Q: What surface does this 65-residue minibinder cover? Its target is an acyl-CoA dehydratase activase-related protein from Eggerthella, possibly just one domain of it.

Target: MASPGFPLRAAADGPRRIGMPRALLHYRYGTLWTTFFEALGCDVVLSDPTDRSTVAHGDALSNDECCLASKIYLGHVASLVDSDACDAVFVPSIANVGRRRGFCTKFQALPDLVANTFADQRIEVLSCLANEVDEHKSMKDALIELATQRYTGPREAKRAWKAAARAQEQAERAATLRQTRALSQLEA

Starting binder: MTDEQIKAFVEEVLQGPDKEKGFKFLEKNPEVLKRIKGEIAVLVEDIAMGYGSEIAKKIVEYLQQ

Co-folded model of the target and the binder:
Amino acid sequence: MASPGFPLRAAADGPRRIGMPRALLHYRYGTLWTTFFEALGCDVVLSDPTDRSTVAHGDALSNDECCLASKIYLGHVASLVDSDACDAVFVPSIANVGRRRGFCTKFQALPDLVANTFADQRIEVLSCLANEVDEHKSMKDALIELATQRYTGPREAKRAWKAAARAQEQAERAATLRQTRALSQLEA
Amino acid sequence: MTDEQIKAFVEEVLQGPDKEKGFKFLEKNPEVLKRIKGEIAVLVEDIAMGYGSEIAKKIVEYLQQ
Repeated sequence: MASPGFPLRAAADGPRRIGMPRALLHYRYGTLWTTFFEALGCDVVLSDPTDRSTVAHGDALSNDECCLASKIYLGHVASLVDSDACDAVFVPSIANVGRRRGFCTKFQALPDLVANTFADQRIEVLSCLANEVDEHKSMKDALIELATQRYTGPREAKRAWKAAARAQEQAERAATLRQTRALSQLEA
Repeated sequence: MTDEQIKAFVEEVLQGPDKEKGFKFLEKNPEVLKRIKGEIAVLVEDIAMGYGSEIAKKIVEYLQQ
């Protein structure tokens, strides 16, 4: 929810060029997130697919306690920062949504990890909190709230969500057909 | 399987919406799992950690040994 003392829709101050780390939950929700920000008028920049250089860059930015998932994520963020193509990186805090209940402290801590690691850079960490169990806040609620706070009015934020949800569903149907075909060929 | 077939499996099956089917395929076909090395292994680990099911965790543990 909005902080006390924050102006009521006085300014749409959200960053326009949004970097998207192509890692972890992006593999599930990437179309949803991309379409959402595009519907708000943003330009979305995806990092390149994960490879060994991604890990190497993340390893250089982290300590020995940092797990592989975090190193990969930091590597993606580093490439987006180095590109100078974005004003912010989207790093949501997601737990306990849909079928992922009780999952992954790592996903909740990613915004803080990124903010700390890149504190000396001028990039903004654009985030929201989705946790249906502990916060009673779905991803839909979290994204609409973010949009309403930073980009547009409530009606337009809901329209952006609907467009994104539709795009995500369409992408999942297309990907399901490809997946089914590929599995059938392997099992034949 | 060829390297091209492994790459296609990762792109079309593991990145598909039903990730459980992809990871179950690997569990049932250890000879395929043994072929997942190098750059492809890093990508498969990333996908598996993002999905986070019990079978995906077992796959990650195997790939990290």

A: It covers two patches. The binder's third helix lies against a mixed polar and nonpolar surface that includes the target's Y27, T50, L68 and I72. Its first two helices and their connecting loop meet the target's C-terminal helix, around Q179, L183 and L186. All structures and binding effects here come from computation rather than measurement.

Q: What does V to P at position 13, in the binder's first helix, do?

A: It is predicted to weaken binding. Valine packs against the target's L183 and hydrogen-bonds to Q179 through its backbone. Proline rests on Q179 but loses both interactions, and its ring probably strains the helix.

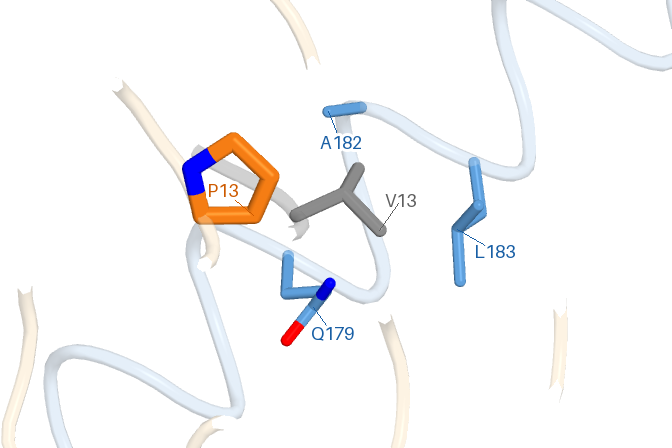
V to P at position 13 near the target's Q179, A182 and L183, with the old side chain gray, the new one orange and target residues blue. Here and below, any dashes link polar atoms that lie close in one sampled model; the text counts only contacts that most of the models share.

Q: And E to K at position 54, in the fourth helix?

A: Computed binding goes up, and the edit is carried forward. Neither side chain has a steady target contact. The binder's V42 gains packing against the target's V55, but the contacts offer no direct explanation.

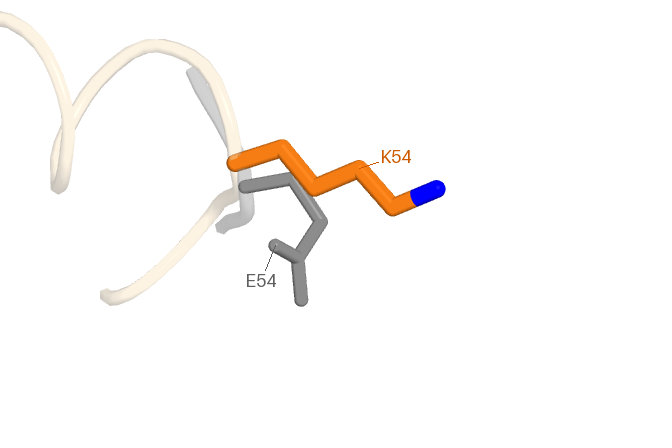
E to K at position 54, with no target residue near enough to draw.

Q: How does D to N at position 46, in the third helix, fare?

A: It scores far below the best design so far. Aspartate nestles among the target's A23, Y27, T50 and I72, hydrogen-bonding to Y27, T50 and the backbone of L24. Asparagine keeps only the I72 packing. Swapping an acceptor oxygen for a donor nitrogen may spoil the fit.

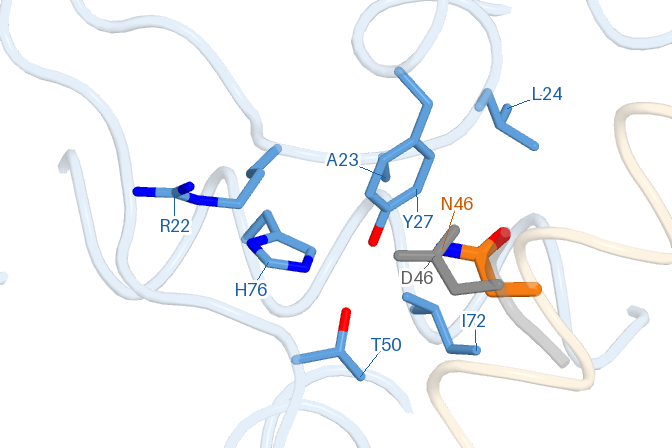
D to N at position 46 among the target's A23, L24, Y27, T50 and I72.

Q: What about E to F at neighbouring position 45?

A: The predicted effect is negative. Glutamate lies against the target's L68, and phenylalanine reaches A69 and I72 as well. However, the binder's M49 loses L68 and its D46 loses the hydrogen bond to Y27, so the ring may crowd its neighbours.

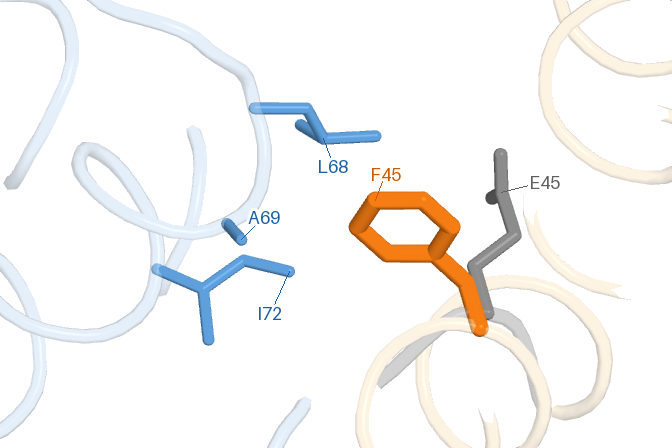
E to F at position 45 beside the target's L68, A69 and I72.

Q: And I to Y at position 47, on the same helix?

A: The design is predicted to bind far worse. Both residues pack against the target's Y27, but the binder's D46 loses its bond to the L24 backbone and its V42 leaves the target's V55. The larger ring plausibly unseats the helix.

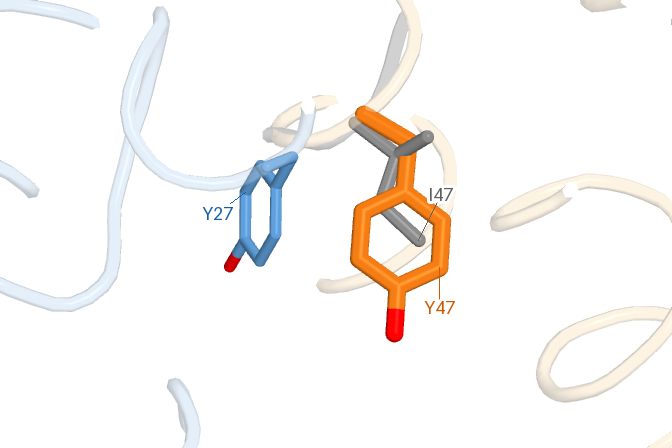
I to Y at position 47 beside the target's Y27.

Q: This round combines L to E at position 43, M to L at position 49 and Y to D at position 51. What happens?

A: The combination scores above the best design so far, and all three edits stay. Position 43 only grazes the target either way, and leucine at 49 keeps methionine's packing on the target's L68 and A69. Position 51 trades a backbone hydrogen bond to the target's R100 for a salt bridge with R28, while the binder's E12 loses its bridge to R178. The new charge pair may help, but no edit can be credited alone.

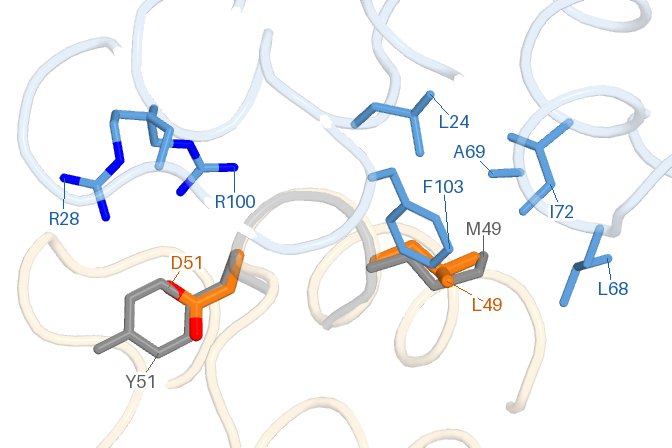
M to L at position 49 and Y to D at position 51, near the target's R28, L68, A69 and R100.

Q: What about V to W at position 42, D to N at position 46 and Q to L at position 64 together?

A: Computed binding goes down sharply. Tryptophan keeps valine's packing on the target's T50, D51 and V55 but loses R52. Asparagine's backbone partner is the target's R22 instead of L24. Leucine, in the fourth helix, settles against the target's L68, which the binder's E45 leaves. The earlier round makes asparagine a suspect, though the effects are entangled.

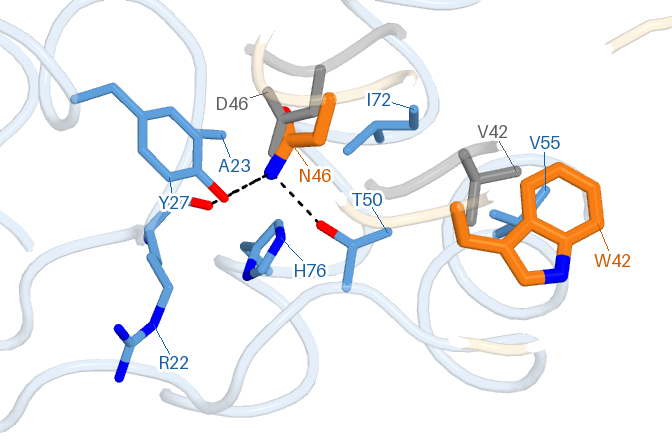
D to N at position 46 and V to W at position 42, near the target's R22, Y27, T50 and V55.

Q: And E to Q at position 20, in the second helix?

A: It is predicted to bind worse. Neither residue touches the target steadily, so contacts leave this unexplained. Losing a negative charge might reduce longer-range attraction to the target's arginines.

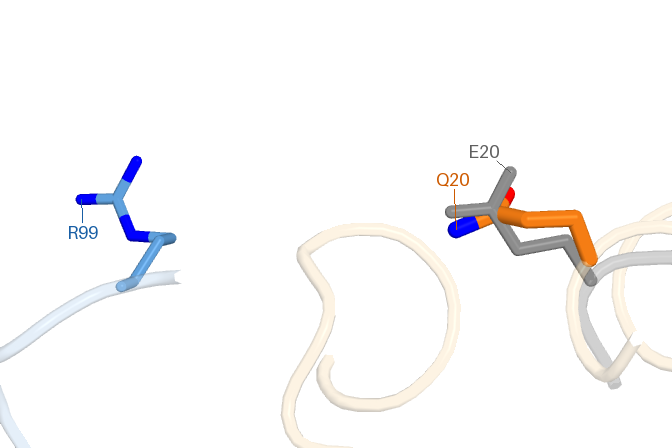
E to Q at position 20 near the target's R99.

Q: What does D to N at position 46 do alone, on the updated design?

A: The predicted effect is again negative, though smaller than before. Asparagine keeps the packing and the hydrogen bonds to the target's Y27 and T50, but bonds to the backbone of R22 instead of L24. Every asparagine variant loses that L24 bond, suggesting that the site prefers a carboxylate.

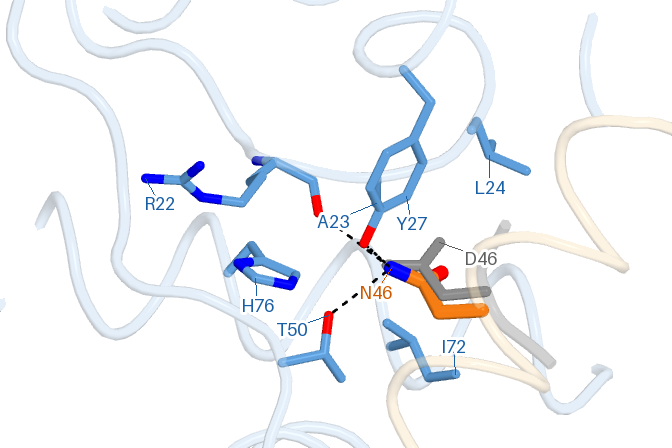
D to N at position 46 among the target's R22, L24, Y27 and T50.

Q: How about E to D at position 12, in the first helix?

A: Computed binding is essentially unchanged, so glutamate remains. Both acids merely brush the target's A175, R178, Q179 and A182, so shortening the side chain seems to cost little.

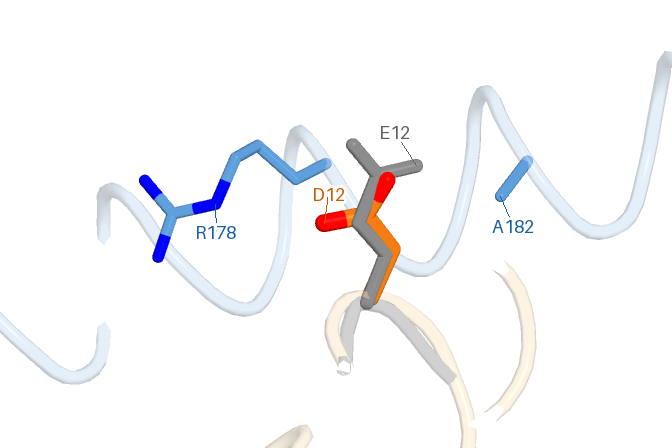
E to D at position 12 near the target's R178 and A182.

Q: And G to A at position 16, in the loop after that helix?

A: This is predicted to strengthen binding, and it joins the best design so far. Glycine hardly reaches the target's Q179, whereas alanine packs against both A175 and Q179. The binder's V13 and K21 also gain packing on Q179, although its P17 loses T176. The methyl group probably fills a small gap and may steady the loop.

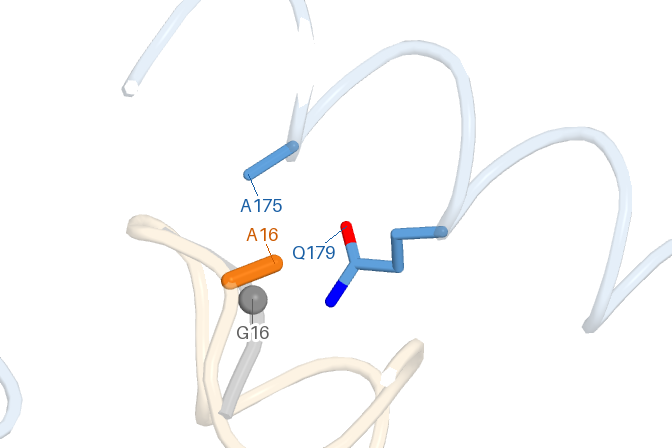
G to A at position 16 beside the target's A175 and Q179.

Q: What does V to W at position 42 do by itself?

A: It scores about level with the best design so far, and valine stays. Tryptophan keeps the target's T50, D51 and V55 and adds R52. The hydrogen bond to R52 passes from the binder's G38 to its E39, which also nears the like-charged D51 of the target. Gains and losses may cancel.

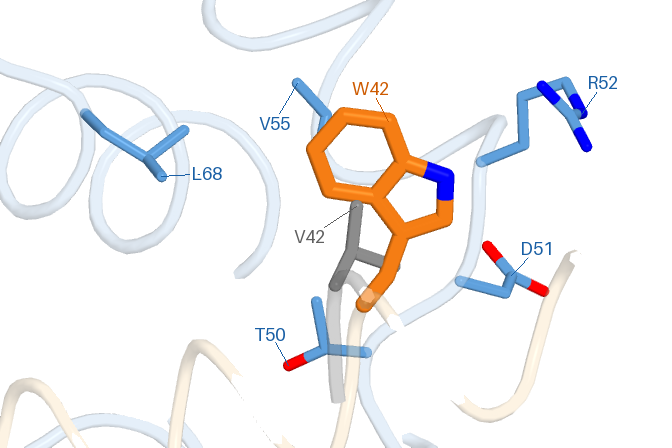
V to W at position 42 against the target's T50, D51, R52 and V55.

Q: Now V to P at position 13, E to A at position 45 and L to K at position 49?

A: Together they are predicted to weaken binding greatly. Proline keeps the backbone bond to the target's Q179 this time, but packs on A182 in place of Q179 and L183. Alanine scarcely reaches the target's L68, and lysine loses it, retaining only A69. Uncovering these leucines is a plausible cost, though each edit's share is unknown.

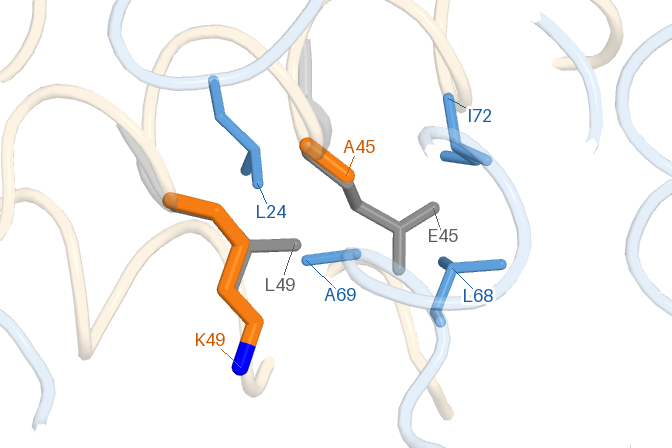
L to K at position 49 and E to A at position 45, near the target's L68, A69 and I72.

Q: And K to M at position 19, in the second helix?

A: The predicted effect is neutral, so lysine is retained. Methionine preserves the packing on the target's Y27 but cannot make lysine's hydrogen bond to its backbone. That bond appears dispensable.

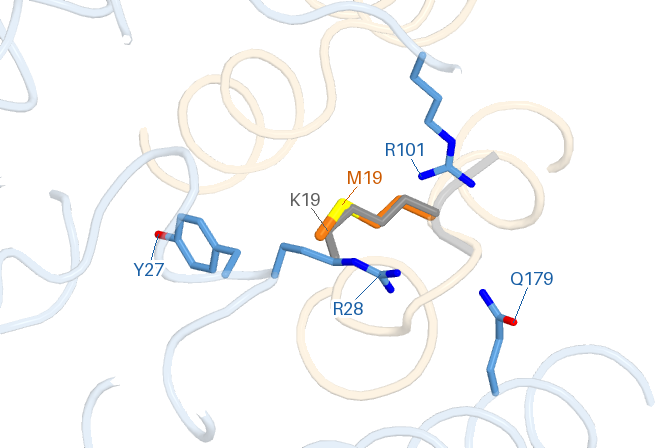
K to M at position 19 near the target's Y27 and R28.

Q: What about D to E at binder position 51?

A: Computed binding goes down steeply. In the best design so far, aspartate now only skims the target's R28 and R101. The longer glutamate forms a salt bridge with R100, and the binder shifts: its F9 loses the target's L186, and its V13 loses L183 and the bond to Q179. The new bridge seems to come at the other patch's expense.

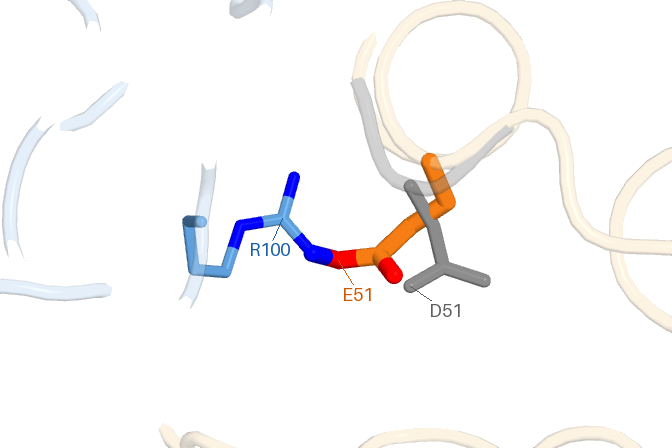
D to E at position 51 near the target's R100, with the old binder laid onto the new pose.

Q: And G to Q at position 22, in the second helix?

A: It scores far below the best design so far. Glycine sits just within reach of the target's Q179. With glutamine, the binder's placement is too uncertain to read contacts. There may be no room for so long a side chain.

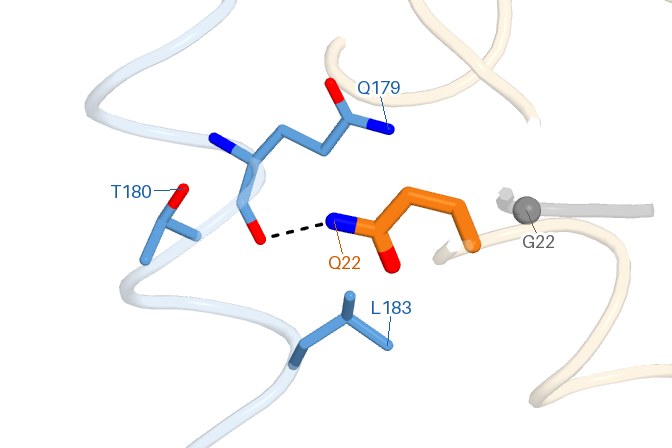
G to Q at position 22 near the target's Q179, T180 and L183.

Q: What of Q to N at position 15, P to A at position 17 and D to L at position 18?

A: This variant is predicted to bind much worse. Beforehand, glutamine packs on the target's Y27, proline rests on E172 and A175, and aspartate's backbone bonds to Q179. Afterwards, no reliable arrangement emerges. The loop may lose its shape, but no single edit can be blamed.

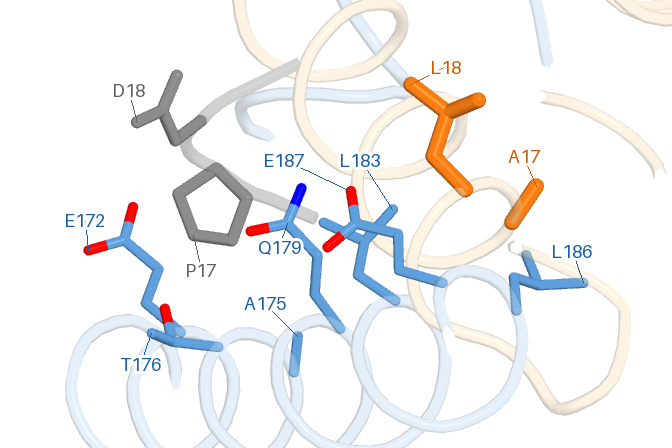
P to A at position 17 and D to L at position 18, laid onto the earlier design's pose near the target's E172, A175 and Q179.

Q: And M to L at position 1, V to G at position 42 and D to M at position 46?

A: The predicted effect is strongly negative. The N-terminal residue keeps its contact with the target's L186. Glycine gives up valine's packing on the target's T50, D51 and V55, while methionine packs on A23, L24, A69 and I72 without aspartate's hydrogen bonds. Either loss could matter, and glycine may also loosen the helix.

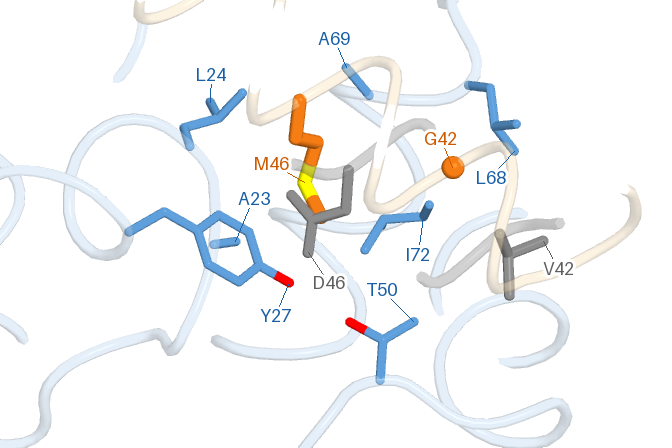
D to M at position 46 and V to G at position 42, near the target's A23, L24, T50 and I72.

Q: Which design is best overall?

A: The one carrying A16, E43, L49, D51 and K54. It is predicted to bind far better than the starting binder, with a confidently modelled interface.

Final binder: MTDEQIKAFVEEVLQAPDKEKGFKFLEKNPEVLKRIKGEIAVEVEDIALGDGSKIAKKIVEYLQQ

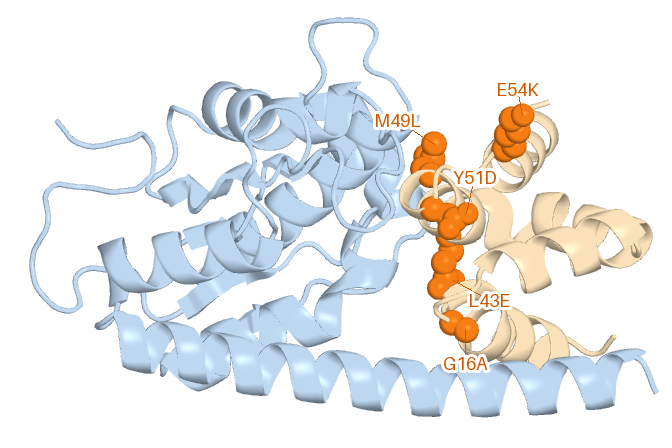
The final complex, with the target pale blue, the binder pale orange and side chains that differ from the start as orange spheres.

Q: What does this target want from a binder?

A: At the first patch, the predictions favor aspartate at binder position 46, hydrogen-bonding to the target's T50 and L24 backbone. Around it, they favor nonpolar side chains: valine or tryptophan at 42, isoleucine at 47 against the target's Y27, and leucine at 49 over L68 and A69, with glutamate at 45 also covering L68.

Along the target's C-terminal helix, they favor the binder's F9, V13 and F25 covering L183 and L186, alanine at 16 against A175 and Q179, and the loop's P17 and D18 left in place. Lysine at 54 and glutamate at 20 are preferred despite lacking steady contacts, while positions 12 and 19 tolerate the edits tried.

The predictions argue against asparagine at 46, aromatic rings at 45 or 47, proline at 13, glutamine replacing glycine at 22, and lengthening aspartate to glutamate at 51. An added contact tends to be a poor trade when it displaces those already holding either patch.